The surface that this nanobody covered on its target, a copper chaperone from an Armatimonadota bacterium, was made of a helix, a strand and nearby loops. The helix offered mostly small hydrocarbon side chains, and the strand offered both side chains and backbone hydrogen-bonding groups.

Target sequence: MAVVVFDVPGVRYWSDRDRVERALLDLGAQPEVDVLAPEHRVIVRYDPRRVTAAELAARLVGAGYPPASMAVEGEAVR

Starting nanobody: QVQLVETGGGLVQPGGSLRLSCTASGFTSSIYFMTWYRQAPGKQRELVAVIFVSTGTTNYTDSVRGRFTISRDNTKNMVYLQMNSLKPEDTAVYYCNVNGADSWGQGTQVTVSS

Here is the predicted structure of the unmutated complex.
């Protein structure tokens, strides 16, 4: 399991949290998603053998929540 | 339709350097981040580096950190990968990508061999 932290300026309200969670959970890899709306952050724990951090970022873009940065912890982002 | 053209690959000795370039065209939406991936024979494509447009922040897979540098030209849709201290395990076809889209160029071959 790896962890990526996205800085997502567009995440501000409860409705943003729900939309982000739904978009990332639809990936089929079933990542664990924690949205910190006051901090504009999306934290994702995922299996890097099933999904990459860049794919998670792409899903955020497609949902209308483009990230401004990311930081990956743990194993390589395969 | 988005078109990606990678250039700058070649054959180089261990310890050598290469600079890859990628030109991206045909966008209908904003560019938020640009990436380099690589794929060695028989392996899955793996992320190498990412650069985010709004902040200029970057990230790298651990095996290249400190050796590779991703950068972009803000006035053009171009992204670069400076590769230093190359190792045989860096041998792969290198691909650039925009926004993580399922649109890929032909890539550019990098071969590191003595």
């Amino acid at each position: 399991m790896a962890v990526v932290v996205f800085d997502v300026p567009g995440v501000r309200y409860w409705s943003d949290r729900d939309r982000v969670e739904r978009a990332l959970l639809d990936l089929g890899a079933q990542p664990e998603v924690d949205v910190l709306a006051p901090e504009h952050r999306v934290i994702v724990r995922y299996d890097p053998r099933r999904v990459t951090a860049a794919e998670l970022a792409a899903r955020l873009v497609g949902a209308g929540y483009p990230p401004a940065s990311m930081a990956v912890e743990g194993e390589a982002v395969r | 339709q988005v078109q990606l053209v990678e250039t700058g690959g070649g054959l180089v000795q261990p310890g050598g350097s290469l600079r890859l370039s990628c030109t991206a065209s045909g966008f209908t939406s904003s560019i938020y981040f640009m990436t380099w991936y690589r794929q060695a024979p028989g392996k899955q494509r793996e992320l190498v580096a990412v650069i985010f447009v709004s902040t200029g922040t970057t990230n790298y897979t651990d095996s290249v950190r400190g050796r590779f540098t991703i950068s972009r030209d803000n006035t053009k849709n171009m992204v670069y990968l400076q590769m230093n201290s190359l190792k045989p395990e860096d041998t792969a076809v290198y691909y650039c990508n925009v926004n993580g889209a399922d649109s890929w160029g032909q890539g550019t071959q990098v071969t590191v061999s003595s």

All structures were modelled, and every statement about binding is a prediction from the modelled interface, not a measurement. Numbering runs sequentially along each chain, not by an antibody scheme. Each mutant was built on and compared with the baseline, the best design up to that point.

The first mutant, Phe52Tyr/Thr55Val, altered the binder's CDR2. Phe52 had lain along target residues Pro67 to Met70, and Thr55 had hydrogen-bonded to the backbone of target Ala68. Computed binding fell sharply, and no reliable complex emerged. Valine lacks threonine's hydroxyl and tyrosine adds one to the ring, so either could have been responsible.

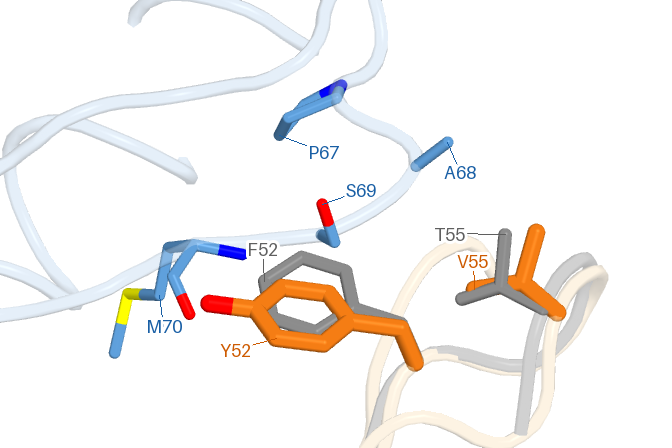
Phe52Tyr/Thr55Val laid onto the baseline pose by target Pro67 to Met70, with old side chains gray, new ones orange and target residues blue. Only one of the repeated predictions is pictured each time, with dashes for its possible hydrogen bonds; the discussion ignores those that don't recur across predictions.

Tyr32Phe removed the hydroxyl from a CDR1 ring that rested on target Val61 and Pro66. Computed binding held level, so the baseline stayed. Phenylalanine kept both contacts, suggesting that the hydroxyl contributed little.

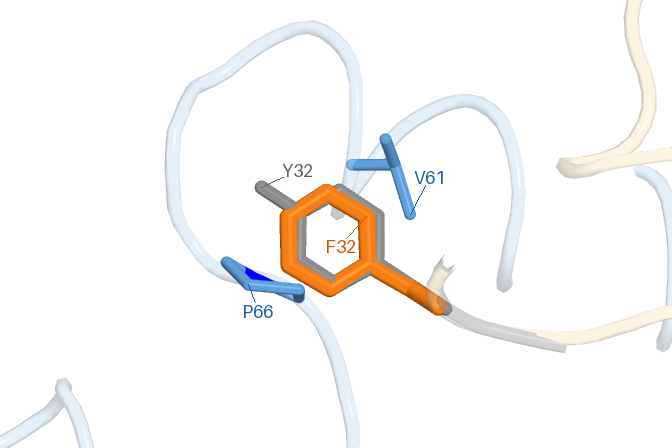
Tyr32Phe beside target Val61 and Pro66.

Phe33Trp/Thr57Val changed the CDR1 ring that covered Ala57, Ala58 and Val61 of the target helix, along with a CDR2 residue touching target Ser69. Computed binding dropped steeply, and the binder's position became uncertain. Tryptophan may have been too bulky, though its effect was not isolated.

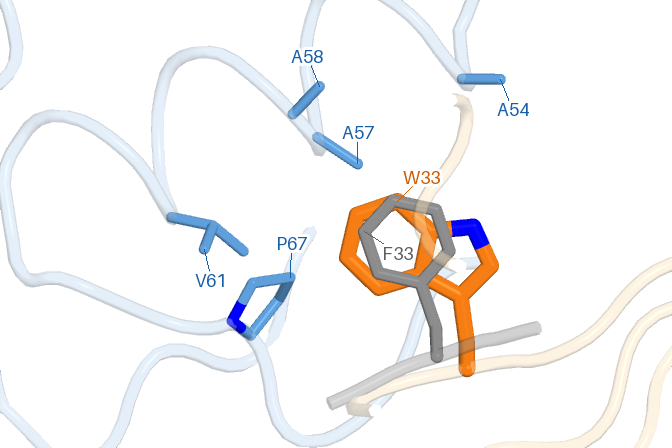
Phe33Trp with target Ala54, Ala57, Ala58, Val61 and Pro67.

Tyr32Lys/Phe33Lys replaced both CDR1 rings, which had shared target Val61. Computed binding went far down, with no dependable placement. Two flexible, charged chains were probably a poor match for this hydrocarbon patch.

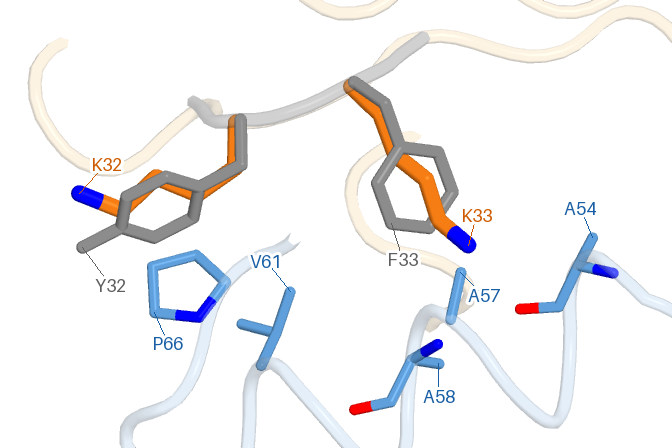
Tyr32Lys/Phe33Lys laid onto the baseline pose near target Ala57, Ala58, Val61 and Pro66.

Tyr32Leu put a branched hydrocarbon in place of the ring on target Val61 and Pro66. Computed binding declined greatly, and the model could not settle on a complex. Since phenylalanine was tolerated, this position seemed to need a flat aromatic face as well as hydrophobicity.

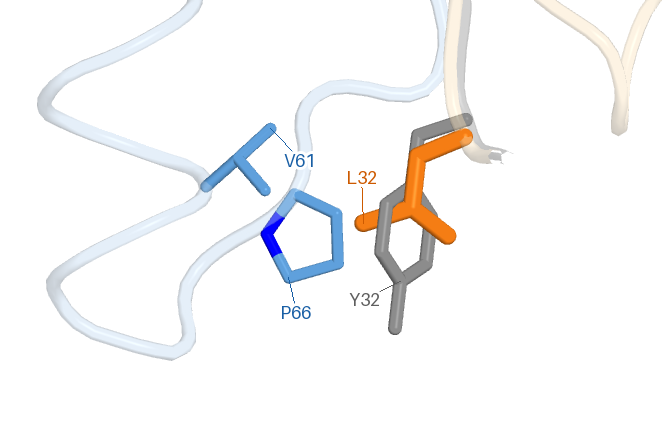
Tyr32Leu beside target Val61 and Pro66.

In CDR3, Gly100Tyr added a ring where glycine had only grazed target Ala58. Computed binding went down, and the docking was unreliable. So large a side chain may have crowded the helix.

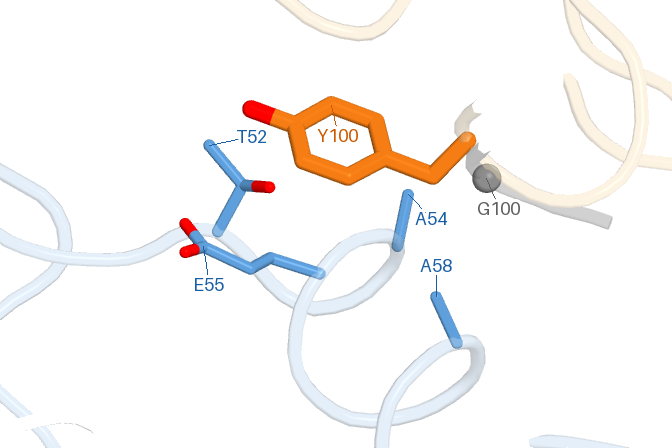
Gly100Tyr near target Thr52, Ala54, Glu55 and Ala58.

Phe52Leu shrank the side chain that spanned target Pro67 to Met70. The drop in computed binding was large, and no trustworthy arrangement remained. Leucine probably could not cover four residues as the ring had.

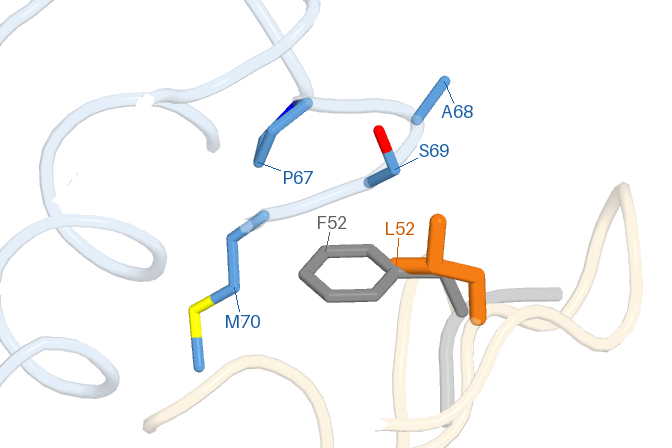
Phe52Leu laid onto the baseline pose by target Pro67 to Met70.

Phe33Val/Phe52Asn exchanged one ring on the target helix and another on the strand. Computed binding plunged, leaving the complex poorly defined. Both replacements offered less nonpolar surface, a likely cost that could not be divided between them.

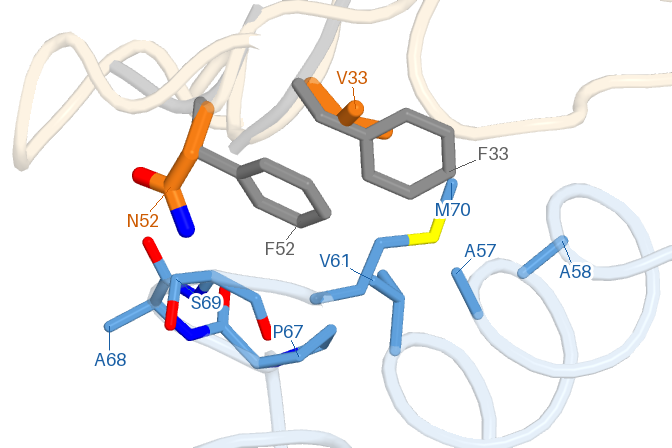
Phe33Val/Phe52Asn laid onto the baseline pose near target Ala57, Ala58, Val61 and Pro67 to Met70.

Thr55Leu altered the residue that touched target Ala68 and hydrogen-bonded to its backbone. Computed binding decreased, and the binder had no clear placement. Leucine, like valine earlier, has no side-chain group for such a bond, which may explain the loss.

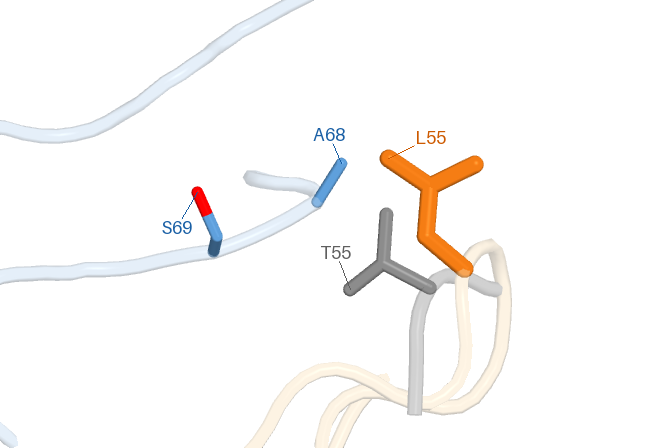
Thr55Leu beside target Ala68 and Ser69.

Phe52Tyr/Asn59Thr changed the ring over the target strand and the asparagine hydrogen-bonded to the backbone of target Met70. Computed binding sank a long way, without a credible complex. The shorter threonine might not have reached that backbone. Tyr52 had now appeared in two large losses, though never alone.

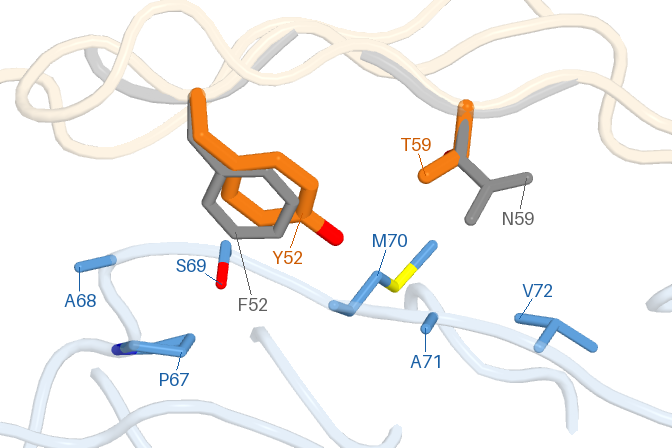
Phe52Tyr/Asn59Thr laid onto the baseline pose along target Pro67 to Val72.

Thr57Ile made the residue against target Ser69 larger and nonpolar. Computed binding was essentially unchanged, and the substitution was not kept. Isoleucine still touched Ser69, so a hydroxyl appeared dispensable here. In the framework, Gln44 gained a hydrogen bond to target Arg78, while Leu47 lost contact with target Ala54.

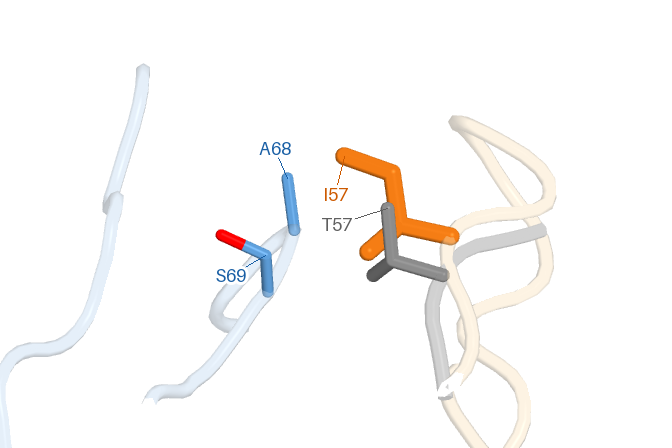
Thr57Ile beside target Ala68 and Ser69.

Phe33Tyr/Gly100Ser added hydroxyls to the ring on the target helix and at the position skimming target Ala58. Computed binding went down heavily, and the model was unsure where the binder sat. Burying a tyrosine hydroxyl against the helix could have been costly, but the serine could not be excluded.

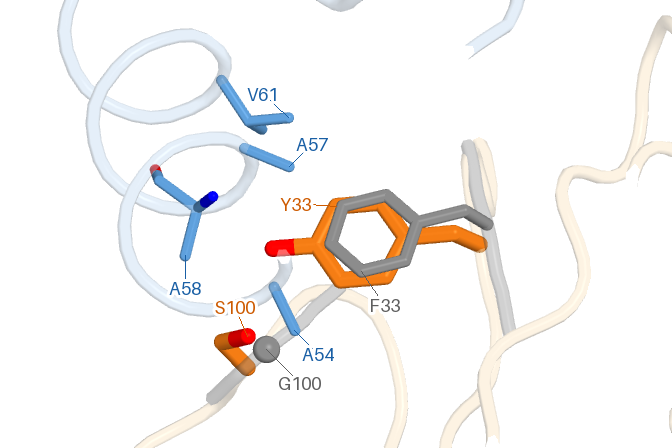
Phe33Tyr/Gly100Ser near target Ala54, Ala57, Ala58 and Val61.

Val50Thr/Phe52Leu changed two binder residues that both met target Met70. Computed binding was much lower, with no convincing fit. Phe52Leu had caused a large loss by itself, so little was learned about position 50.

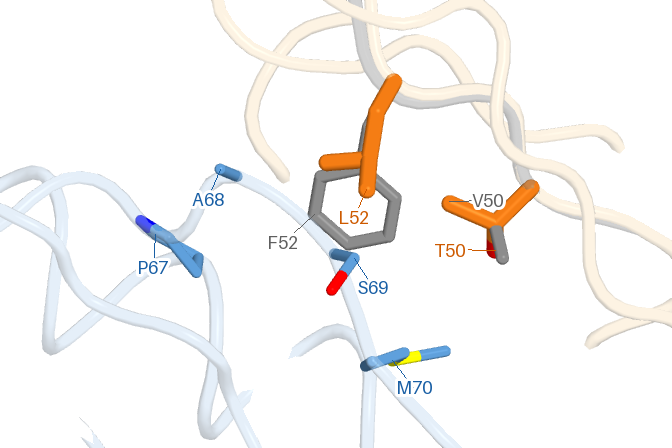
Val50Thr/Phe52Leu laid onto the baseline pose by target Pro67 to Met70.

Tyr32Arg/Ser54Gly replaced the ring on target Val61 and Pro66 and a CDR2 serine that just brushed target Ala68. Computed binding fell a great deal, and the placement was doubtful. That fitted a need for an aromatic residue at 32, although glycine might also have loosened CDR2.

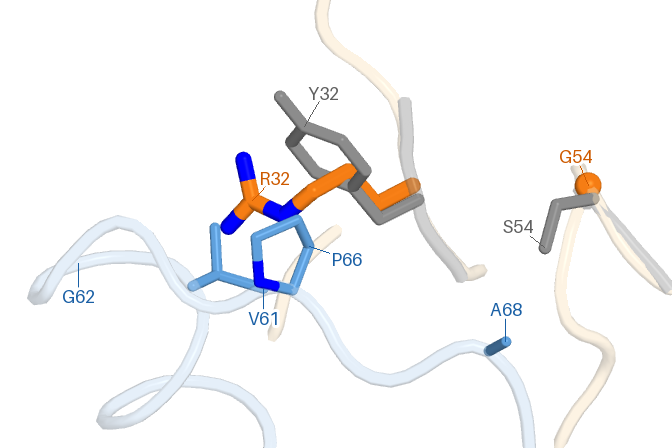
Tyr32Arg/Ser54Gly laid onto the baseline pose near target Val61, Gly62, Pro66 and Ala68.

Phe52Ile tried a beta-branched side chain in place of the ring along target Pro67 to Met70. Computed binding dropped markedly, and no firm arrangement was found. Isoleucine and leucine had each lost ground alone, pointing to the ring's size and shape.

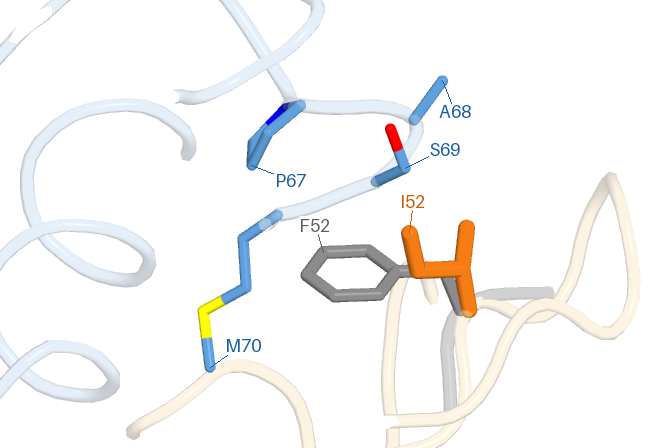
Phe52Ile laid onto the baseline pose by target Pro67 to Met70.

Ser54Ala/Thr57Ser trimmed two CDR2 residues, the first at the fringe of target Ala68 and the second against target Ser69. Computed binding went up, and this mutant became the baseline. Both positions kept their former contacts, which left the gain unexplained, and neither substitution could be credited alone.

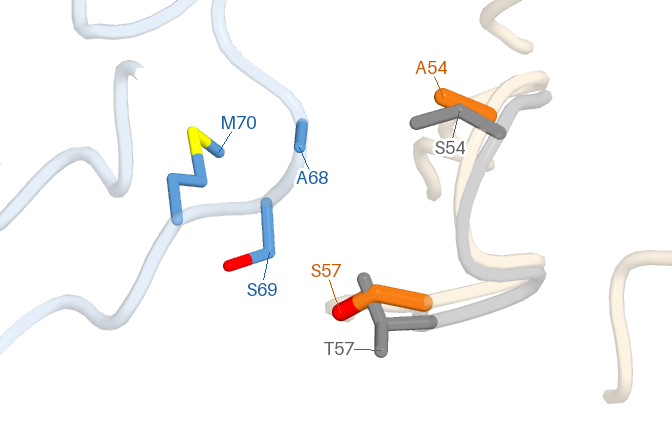
Ser54Ala/Thr57Ser beside target Ala68, Ser69 and Met70.

On this new baseline, Phe33Thr/Gly100Tyr took the ring off target Ala57, Ala58 and Val61 and put one where glycine skirted Ala58. Computed binding tumbled, and the complex could not be modelled with confidence. Gly100Tyr had already been unfavorable alone, and threonine probably covered too little of the helix.

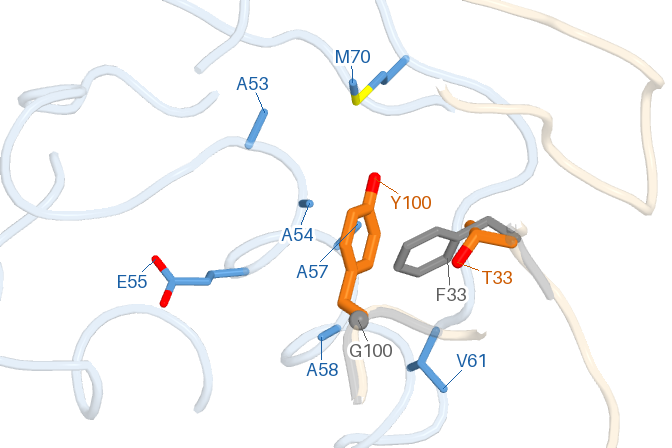
Phe33Thr/Gly100Tyr laid onto the baseline pose near the target helix from Ala53 to Val61 and target Met70.

Gly100Asn placed a modest polar side chain where glycine had scarcely reached target Ala58. Computed binding rose sharply, and the substitution joined the baseline. Asn100 now rested against target Ala54, with no hydrogen bond to the target seen. It may have filled a space too small for tyrosine.

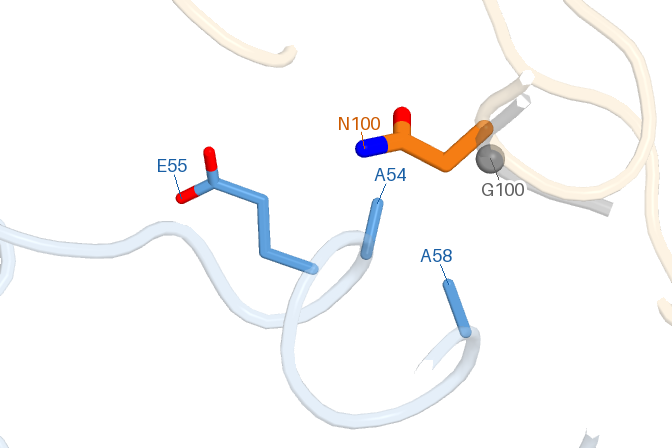
Gly100Asn beside target Ala54, Glu55 and Ala58.

Phe33His put a smaller, polar ring in place of one that now touched target Ala54 as well as Ala57, Ala58 and Val61. Computed binding went far down, and no secure placement survived. Aromaticity alone was apparently not enough against this nonpolar face.

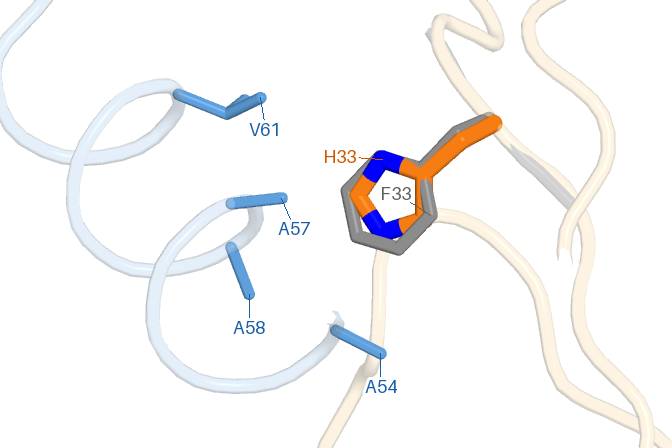
Phe33His against target Ala54, Ala57, Ala58 and Val61.

The best design overall was Ser54Ala/Thr57Ser/Gly100Asn. Its computed binding was far above that of the start, although confidence in the modelled interface was only moderate.

Final nanobody: QVQLVETGGGLVQPGGSLRLSCTASGFTSSIYFMTWYRQAPGKQRELVAVIFVATGSTNYTDSVRGRFTISRDNTKNMVYLQMNSLKPEDTAVYYCNVNNADSWGQGTQVTVSS

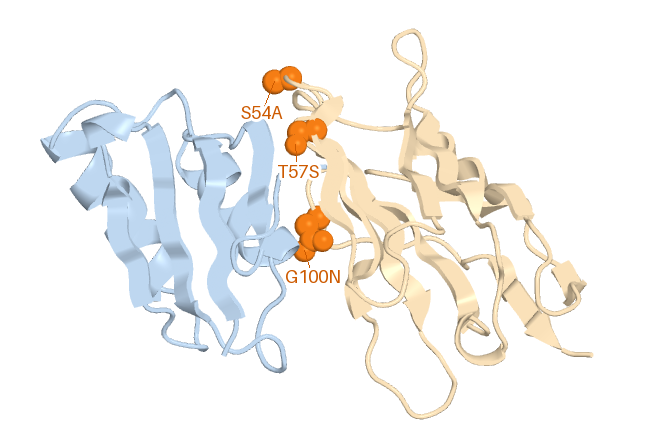
The whole final complex, with the target pale blue, the binder pale orange and side chains that differ from the start as orange spheres.

The predictions favored an interface carried by three binder rings: tyrosine or phenylalanine at 32 on target Val61 and Pro66, phenylalanine at 33 on the helix, and phenylalanine at 52 along Pro67 to Met70. They also favored keeping Thr55, hydrogen-bonded to the backbone of target Ala68. Binder Asn59 made a similar bond to target Met70, and Val50 touched that methionine, but neither was tested alone. In the final framework, Tyr37 hydrogen-bonded to target Thr52 and Arg65 formed a salt bridge with target Glu75, while binder Asp62 and Arg65 sat near like charges on target Glu75 and Arg78, respectively. These positions were never varied.

The predicted gains came at the edges, from asparagine at binder position 100 against target Ala54 and from the small pair of alanine at 54 and serine at 57 in CDR2. The predictions argued against aliphatic replacements for the rings at 32 and 52, polar or charged side chains on the helix's nonpolar face, loss of the hydroxyl at 55, and a bulky ring at 100.